Researcher: The target is a HicA family toxin from a type II toxin-antitoxin system, and the binder is a nanobody.

Target sequence: MVKLPIISADEVIGALNKKGFKKVRQSGSHIALQKLEEGKTNTVIVPAHKELAKGTLRSIIRKSGLTVEDFLKLL

Starting nanobody: QLQLVESGGGLVQAGGSMRLSCAASRNIDNFAMGWHRQAPGKQRELVAKIIVTVPTYADSVKGRFTISRDNTKNTVYLQMNSLKVEDTAVYYCAAKEFGRGNEYWGQGTQVTVSS

Here is the predicted structure of the unmutated complex.
Amino acid sequence: MVKLPIISADEVIGALNKKGFKKVRQSGSHIALQKLEEGKTNTVIVPAHKELAKGTLRSIIRKSGLTVEDFLKLL
Amino acid sequence: QLQLVESGGGLVQAGGSMRLSCAASRNIDNFAMGWHRQAPGKQRELVAKIIVTVPTYADSVKGRFTISRDNTKNTVYLQMNSLKVEDTAVYYCAAKEFGRGNEYWGQGTQVTVSS
């Protein structure tokens, strides 16, 4: 199992931007990123924290459709 | 707060191999580690980085260079094979702290590839 680093919402957003996710709204401490692909919208919610819990980060990566390895390459 | 010291540079003939080492003054577990290089008159460029255990390489060095890390020794390596004259540069070890964004750089080590 690949160990996840302790990273911020900004670092996650930066990585996901490289895969076509764009910030579309922010509601309080929640930032919504969307990627439109083949007529489908993939939405991922990122909490606006300086340090994301590793369980939260794993969920974000999973919902983005990336493997952990491919996500780490984007950092 | 983090000191990086490169070693292993020098003169090598084209087609040869060389291994660079980067010793960190403390634990590097939560750092992205990398090697950059700067040739005379050129901008510094990323050569390789390693995020946790996942390496990424510049296209110009893929298949020839290998980055690795040994966190128990606080050390990062760059194995350079099939060296070319265009690999001649000062090579810098770099570290970026996750979450905090602090960046640290070594002073560099000269690699000269002669034909």

Where do they meet?

Modeller: The site joins the target's N-terminal loop and nearby helical Glu11 with its C-terminal stretch, including Leu72 and Leu75. All three nanobody CDR loops reach it. Every structure and outcome here is computed, not measured. Numbering runs sequentially along each chain, without an antibody scheme, and all substitutions are in the nanobody. Each mutant is compared with the reference, the best design so far.

Researcher: Suppose someone changes proline 55 to arginine in CDR2. Is that an upgrade?

Modeller: No, the prediction is more of a wash. Either residue only grazes target Lys73, suggesting a peripheral position, though binder Val52 loses contact with target Leu72. The starting design remains the reference.

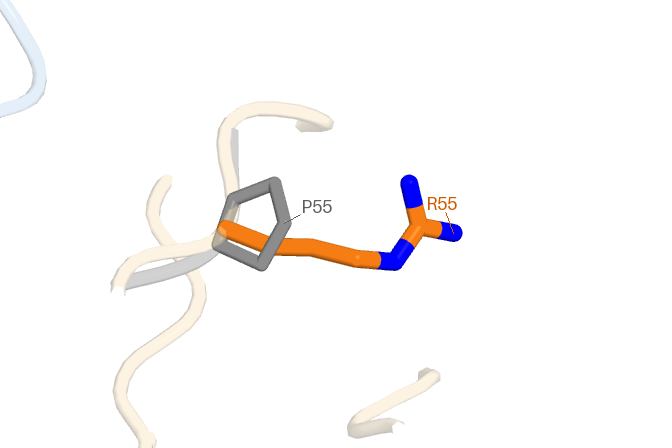
Proline 55 to arginine, with the old side chain gray and the new one orange; target residues, blue in close-ups, are too distant to appear here. Each close-up shows one of several predicted models, with close polar atoms joined by dashes; the text goes by what most predictions agree on, which may be fewer bonds.

Researcher: Does changing isoleucine 51 to serine, also in CDR2, impair binding?

Modeller: No, predicted binding is left intact. Isoleucine rests against target Leu72 and Leu75; serine keeps the Leu75 contact and hydrogen-bonds to its backbone. Elsewhere, binder Asn30 gains packing on target Ile6, and binder Arg100 a salt bridge to target Glu51. Binder Lys49, Val52 and Val54 lose their respective contacts with target Leu75, Lys3 and Glu69. These shifts may cancel, and the reference stays.

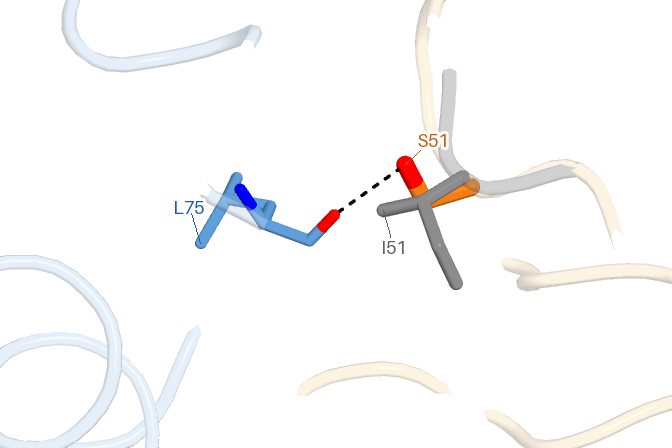
Isoleucine 51 to serine beside target Leu75, with the old binder laid onto the new pose.

Researcher: Might the isoleucine 51 to methionine mutant bind more poorly?

Modeller: Yes, far poorer binding is expected. Where isoleucine meets target Leu72 and Leu75, the mutant has no reliable placement to examine. Its longer side chain may not fit, but that is an inference.

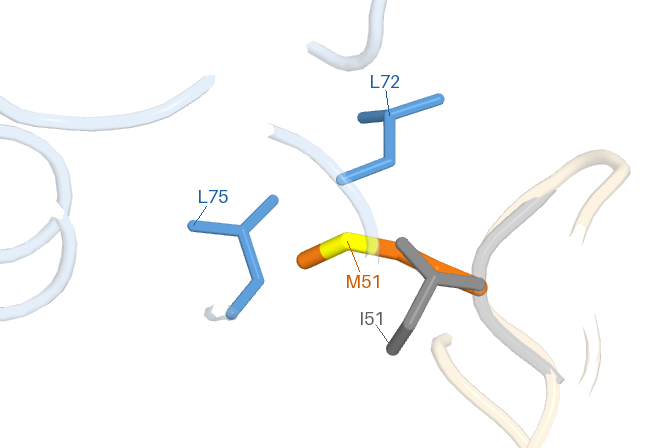
Isoleucine 51 to methionine, laid onto the earlier pose near target Leu72 and Leu75.

Researcher: Is phenylalanine 98 to aspartate, in CDR3, worse than the reference?

Modeller: Yes, it is predicted to be far worse. The ring lies against target Pro5, Ile7 and Leu75, whereas the mutant yields no dependable complex. A charged carboxylate probably suits this hydrophobic patch badly.

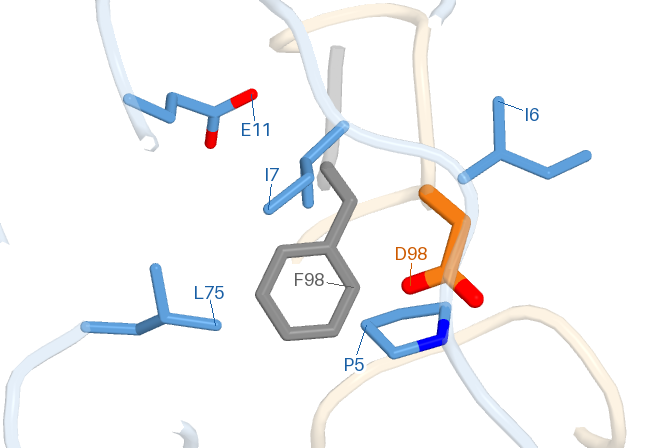
Phenylalanine 98 to aspartate among target Pro5, Ile6, Ile7, Glu11 and Leu75.

Researcher: Would proline 55 to tryptophan be an upgrade?

Modeller: No, it is modelled as about even. Proline's faint touch on target Lys73 goes, and tryptophan finds no lasting partner, although binder Ile51 now reaches that lysine. The ring seems to add little, and proline stays.

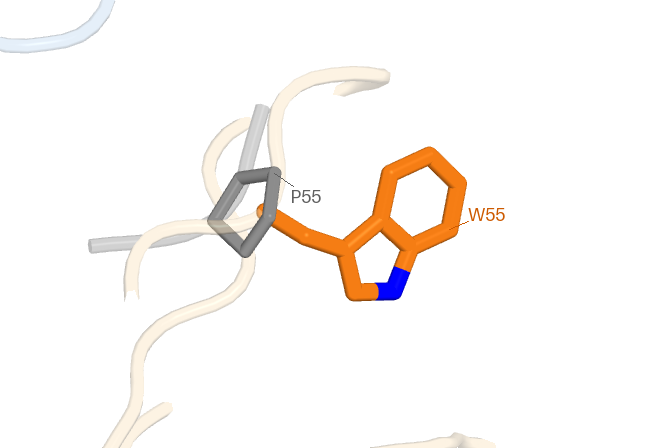
Proline 55 to tryptophan, with no target residue near enough to draw.

Researcher: Does lysine 96 to tyrosine, in CDR3, impair binding?

Modeller: No, it greatly improves predicted binding. Lysine has no consistent target contact, while tyrosine both lies against target Glu11 and hydrogen-bonds to it. Binder Asn30 also gains packing on target Ile6. Lysine might look the natural partner for glutamate, but a rigid ring may position its donor better. This mutant becomes the reference.

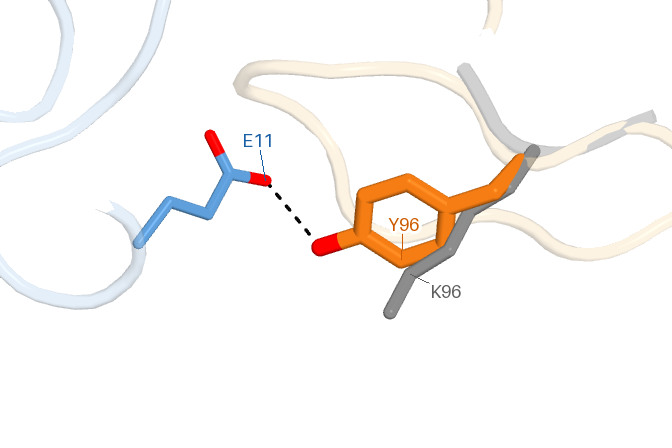
Lysine 96 to tyrosine beside target Glu11.

Researcher: Might phenylalanine 98 to tyrosine weaken binding?

Modeller: Yes, much weaker binding is expected. Phenylalanine's fit against target Pro5, Ile7 and Leu75 gives way to an uncertain pose. Only a hydroxyl is added, so the patch may lack room for it or a partner to compensate for its burial.

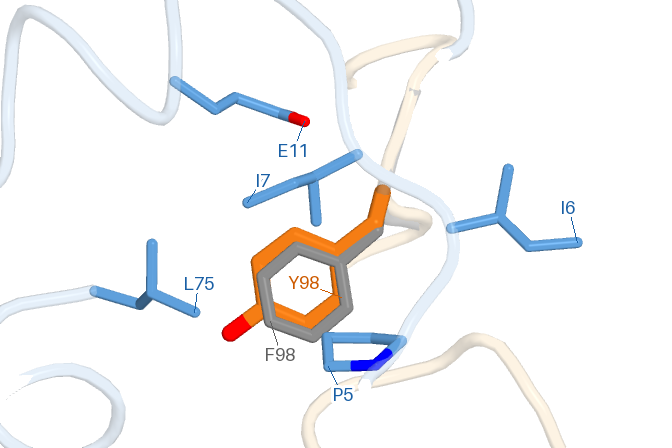
Phenylalanine 98 to tyrosine among target Pro5, Ile6, Ile7, Glu11 and Leu75.

Researcher: Is valine 52 to tryptophan, in CDR2, worse than the reference?

Modeller: Yes, far worse in the prediction. Valine spans target Lys3 and Leu72. Tryptophan keeps Lys3 and adds Leu4 but gives up Leu72, suggesting that the bulky ring cannot bridge the two parts of the site.

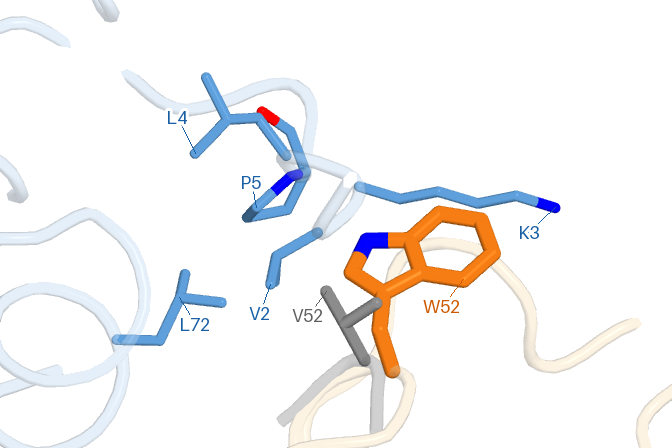
Valine 52 to tryptophan with target Val2, Lys3, Leu4, Pro5 and Leu72.

Researcher: Suppose the substitution is isoleucine 51 to asparagine. An upgrade?

Modeller: No, a large predicted downgrade. Packing against target Leu72 and Leu75 is replaced by hydrogen bonds to their backbones, while binder Val52 gains target Pro5. Those bonds apparently do not repay the lost nonpolar contact. Serine, though also polar, is smaller and retains packing on Leu75.

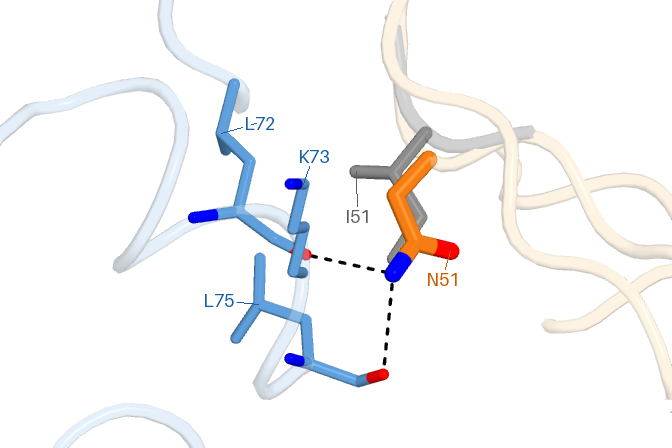
Isoleucine 51 to asparagine near target Leu72, Lys73 and Leu75.

Researcher: Does tyrosine 96 to phenylalanine impair binding?

Modeller: Yes, modelled binding is impaired. Removing the hydroxyl costs both the hydrogen bond and the packing with target Glu11, leaving no stable contact. The hydroxyl probably holds the ring against the target.

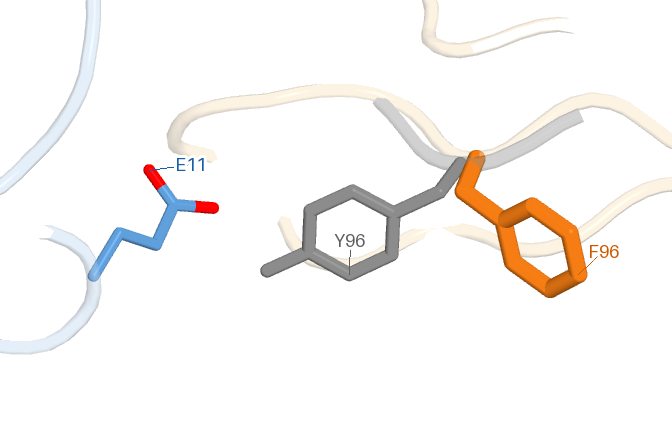
Tyrosine 96 to phenylalanine beside target Glu11.

Researcher: Might the valine 54 to lysine mutant, in CDR2, bind more poorly?

Modeller: Yes, it is expected to bind far more poorly. Valine nestles against target Glu69, Leu72 and Lys73, but the mutant cannot be placed with confidence. Despite the nearby glutamate, a long cationic side chain may crowd this helix or be repelled by Lys73.

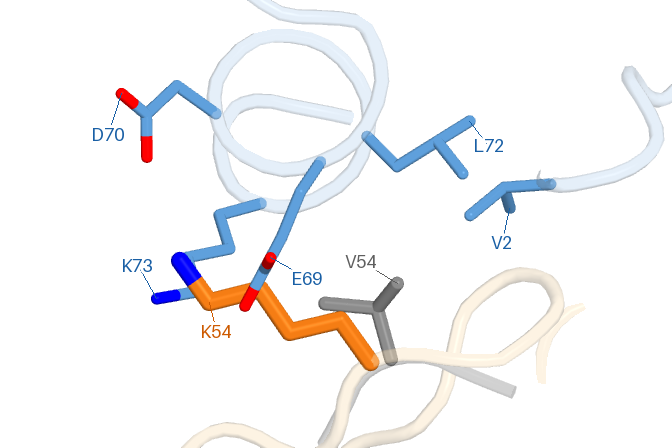
Valine 54 to lysine, laid onto the earlier pose near target Val2, Glu69, Asp70, Leu72 and Lys73.

Researcher: Is glycine 101 to leucine, in CDR3, worse than the reference?

Modeller: Yes, computed binding is far worse. Both residues merely brush target Glu11, so the contacts do not explain it. Glycine may permit a loop shape that leucine disfavors.

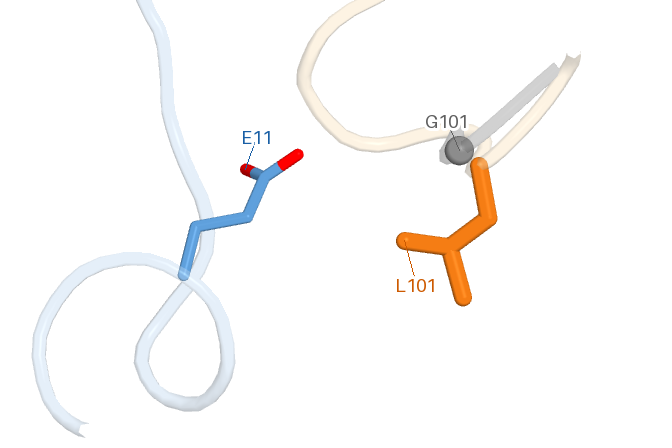
Glycine 101 to leucine near target Glu11.

Researcher: Would asparagine 30 to histidine, in CDR1, be an upgrade?

Modeller: No, a predicted downgrade. Asparagine sits against target Ile6 and hydrogen-bonds to its backbone; histidine sustains neither interaction. Binder Val52 also trades target Leu72 for Pro5. The ring probably cannot reproduce the amide's geometry.

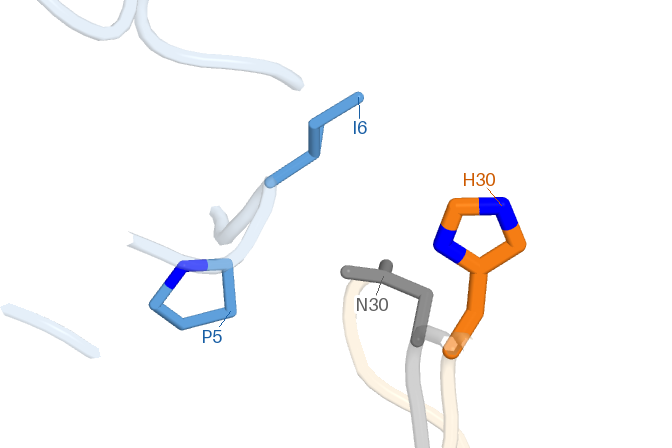
Asparagine 30 to histidine beside target Pro5 and Ile6.

Researcher: Does valine 52 to methionine impair binding?

Modeller: No, it improves modelled binding. Methionine keeps valine's contacts with target Lys3 and Leu72 and adds Leu4 and Pro5. Unlike tryptophan, its flexible chain seems able to follow the loop while still reaching the helix. Met52 joins Tyr96 in the reference.

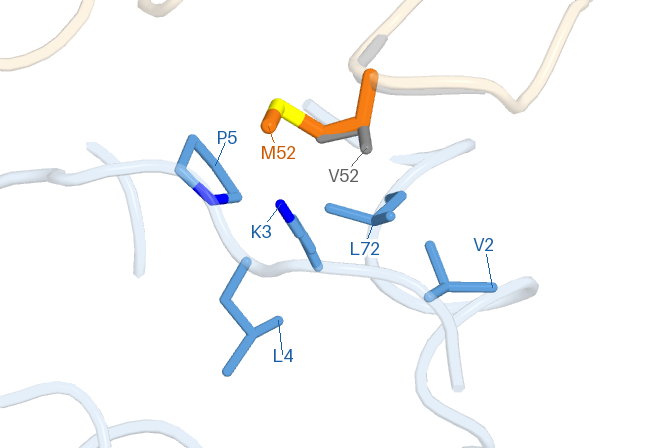
Valine 52 to methionine with target Val2, Lys3, Leu4, Pro5 and Leu72.

Researcher: Might asparagine 30 to valine give poorer binding?

Modeller: Yes, much poorer binding is predicted. The backbone hydrogen bond and packing with target Ile6 both disappear. Valine's side chain cannot hydrogen-bond, and together with histidine's result, this suggests a need for a precisely placed polar group.

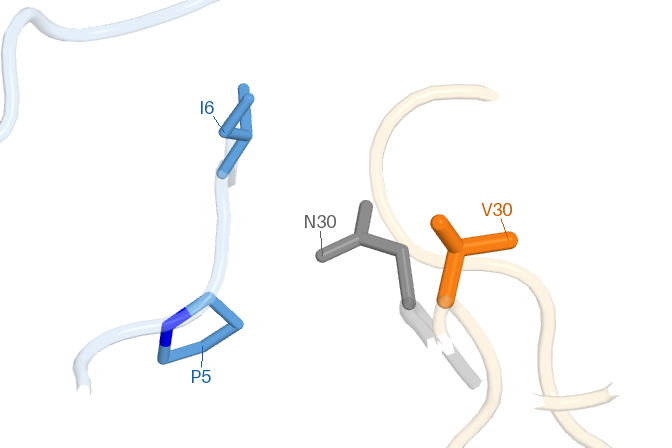
Asparagine 30 to valine beside target Pro5 and Ile6.

Researcher: Is the isoleucine 51 to valine mutant worse than the reference?

Modeller: No, it is predicted to bind better. Both side chains rest on target Leu72 and Leu75, so the contacts alone give no reason. Being a carbon smaller may ease a tight fit while preserving the packing. Val51 is carried into the reference.

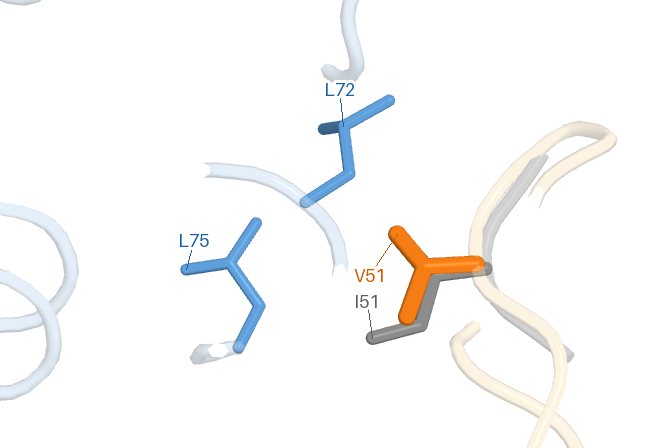
Isoleucine 51 to valine beside target Leu72 and Leu75.

Researcher: Suppose someone changes phenylalanine 98 to methionine. Is that an upgrade?

Modeller: No, predicted binding is about the same. Methionine keeps target Pro5 and Ile7 but loses Leu75. Given the aspartate and tyrosine results, nonpolar character seems to matter more here than an aromatic ring. Phenylalanine stays.

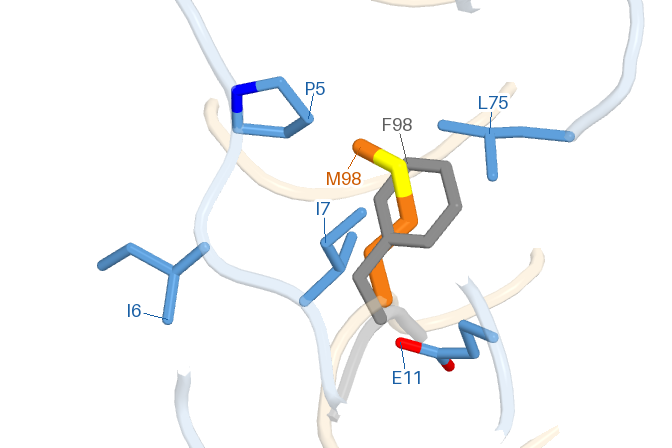
Phenylalanine 98 to methionine among target Pro5, Ile6, Ile7, Glu11 and Leu75.

Researcher: Which design is best overall?

Modeller: The one combining lysine 96 to tyrosine, valine 52 to methionine and isoleucine 51 to valine. It is predicted to bind far better than the start.

Final nanobody: QLQLVESGGGLVQAGGSMRLSCAASRNIDNFAMGWHRQAPGKQRELVAKIVMTVPTYADSVKGRFTISRDNTKNTVYLQMNSLKVEDTAVYYCAAYEFGRGNEYWGQGTQVTVSS

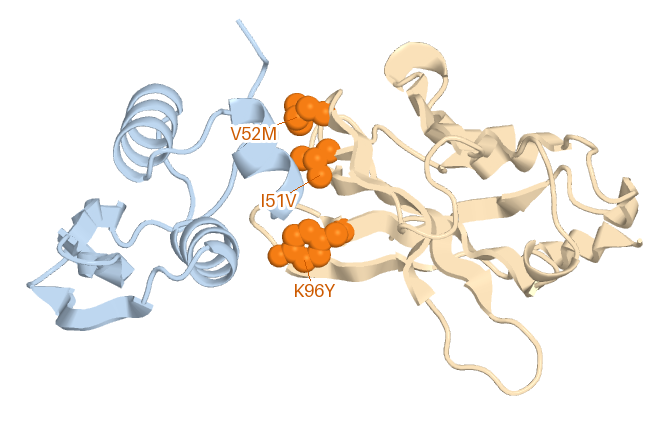
The whole final complex, with the target pale blue, the binder pale orange and side chains that differ from the start as orange spheres.

Researcher: What does this target want from a binder?

Modeller: The predictions favor closely fitted nonpolar side chains flanked by well-placed hydrogen bonds. In CDR2, that means compact Val51 against target Leu72 and Leu75, flexible Met52 linking the target's N-terminal loop to Leu72, and Val54 against the C-terminal helix. In CDR3, position 98 suits phenylalanine or methionine over target Pro5 and Ile7.

For polar contacts, they favor binder Tyr96 at target Glu11 and binder Asn30 at the backbone of target Ile6. The backbone of binder Gly99 also bonds to Glu11, and binder Lys49 bonds to the backbone of target Leu75 while sitting near the like charge of target Lys18, though no mutant tests either binder position.

On the binder, the predictions argue against methionine or asparagine at 51, tryptophan at 52, lysine at 54, and a charge or hydroxyl at 98. They also favor keeping Asn30, Gly101 and the hydroxyl of Tyr96. Position 55 accepts arginine or tryptophan with little predicted effect, whereas the positions carrying the interface can be sensitive to a single hydroxyl or methyl group.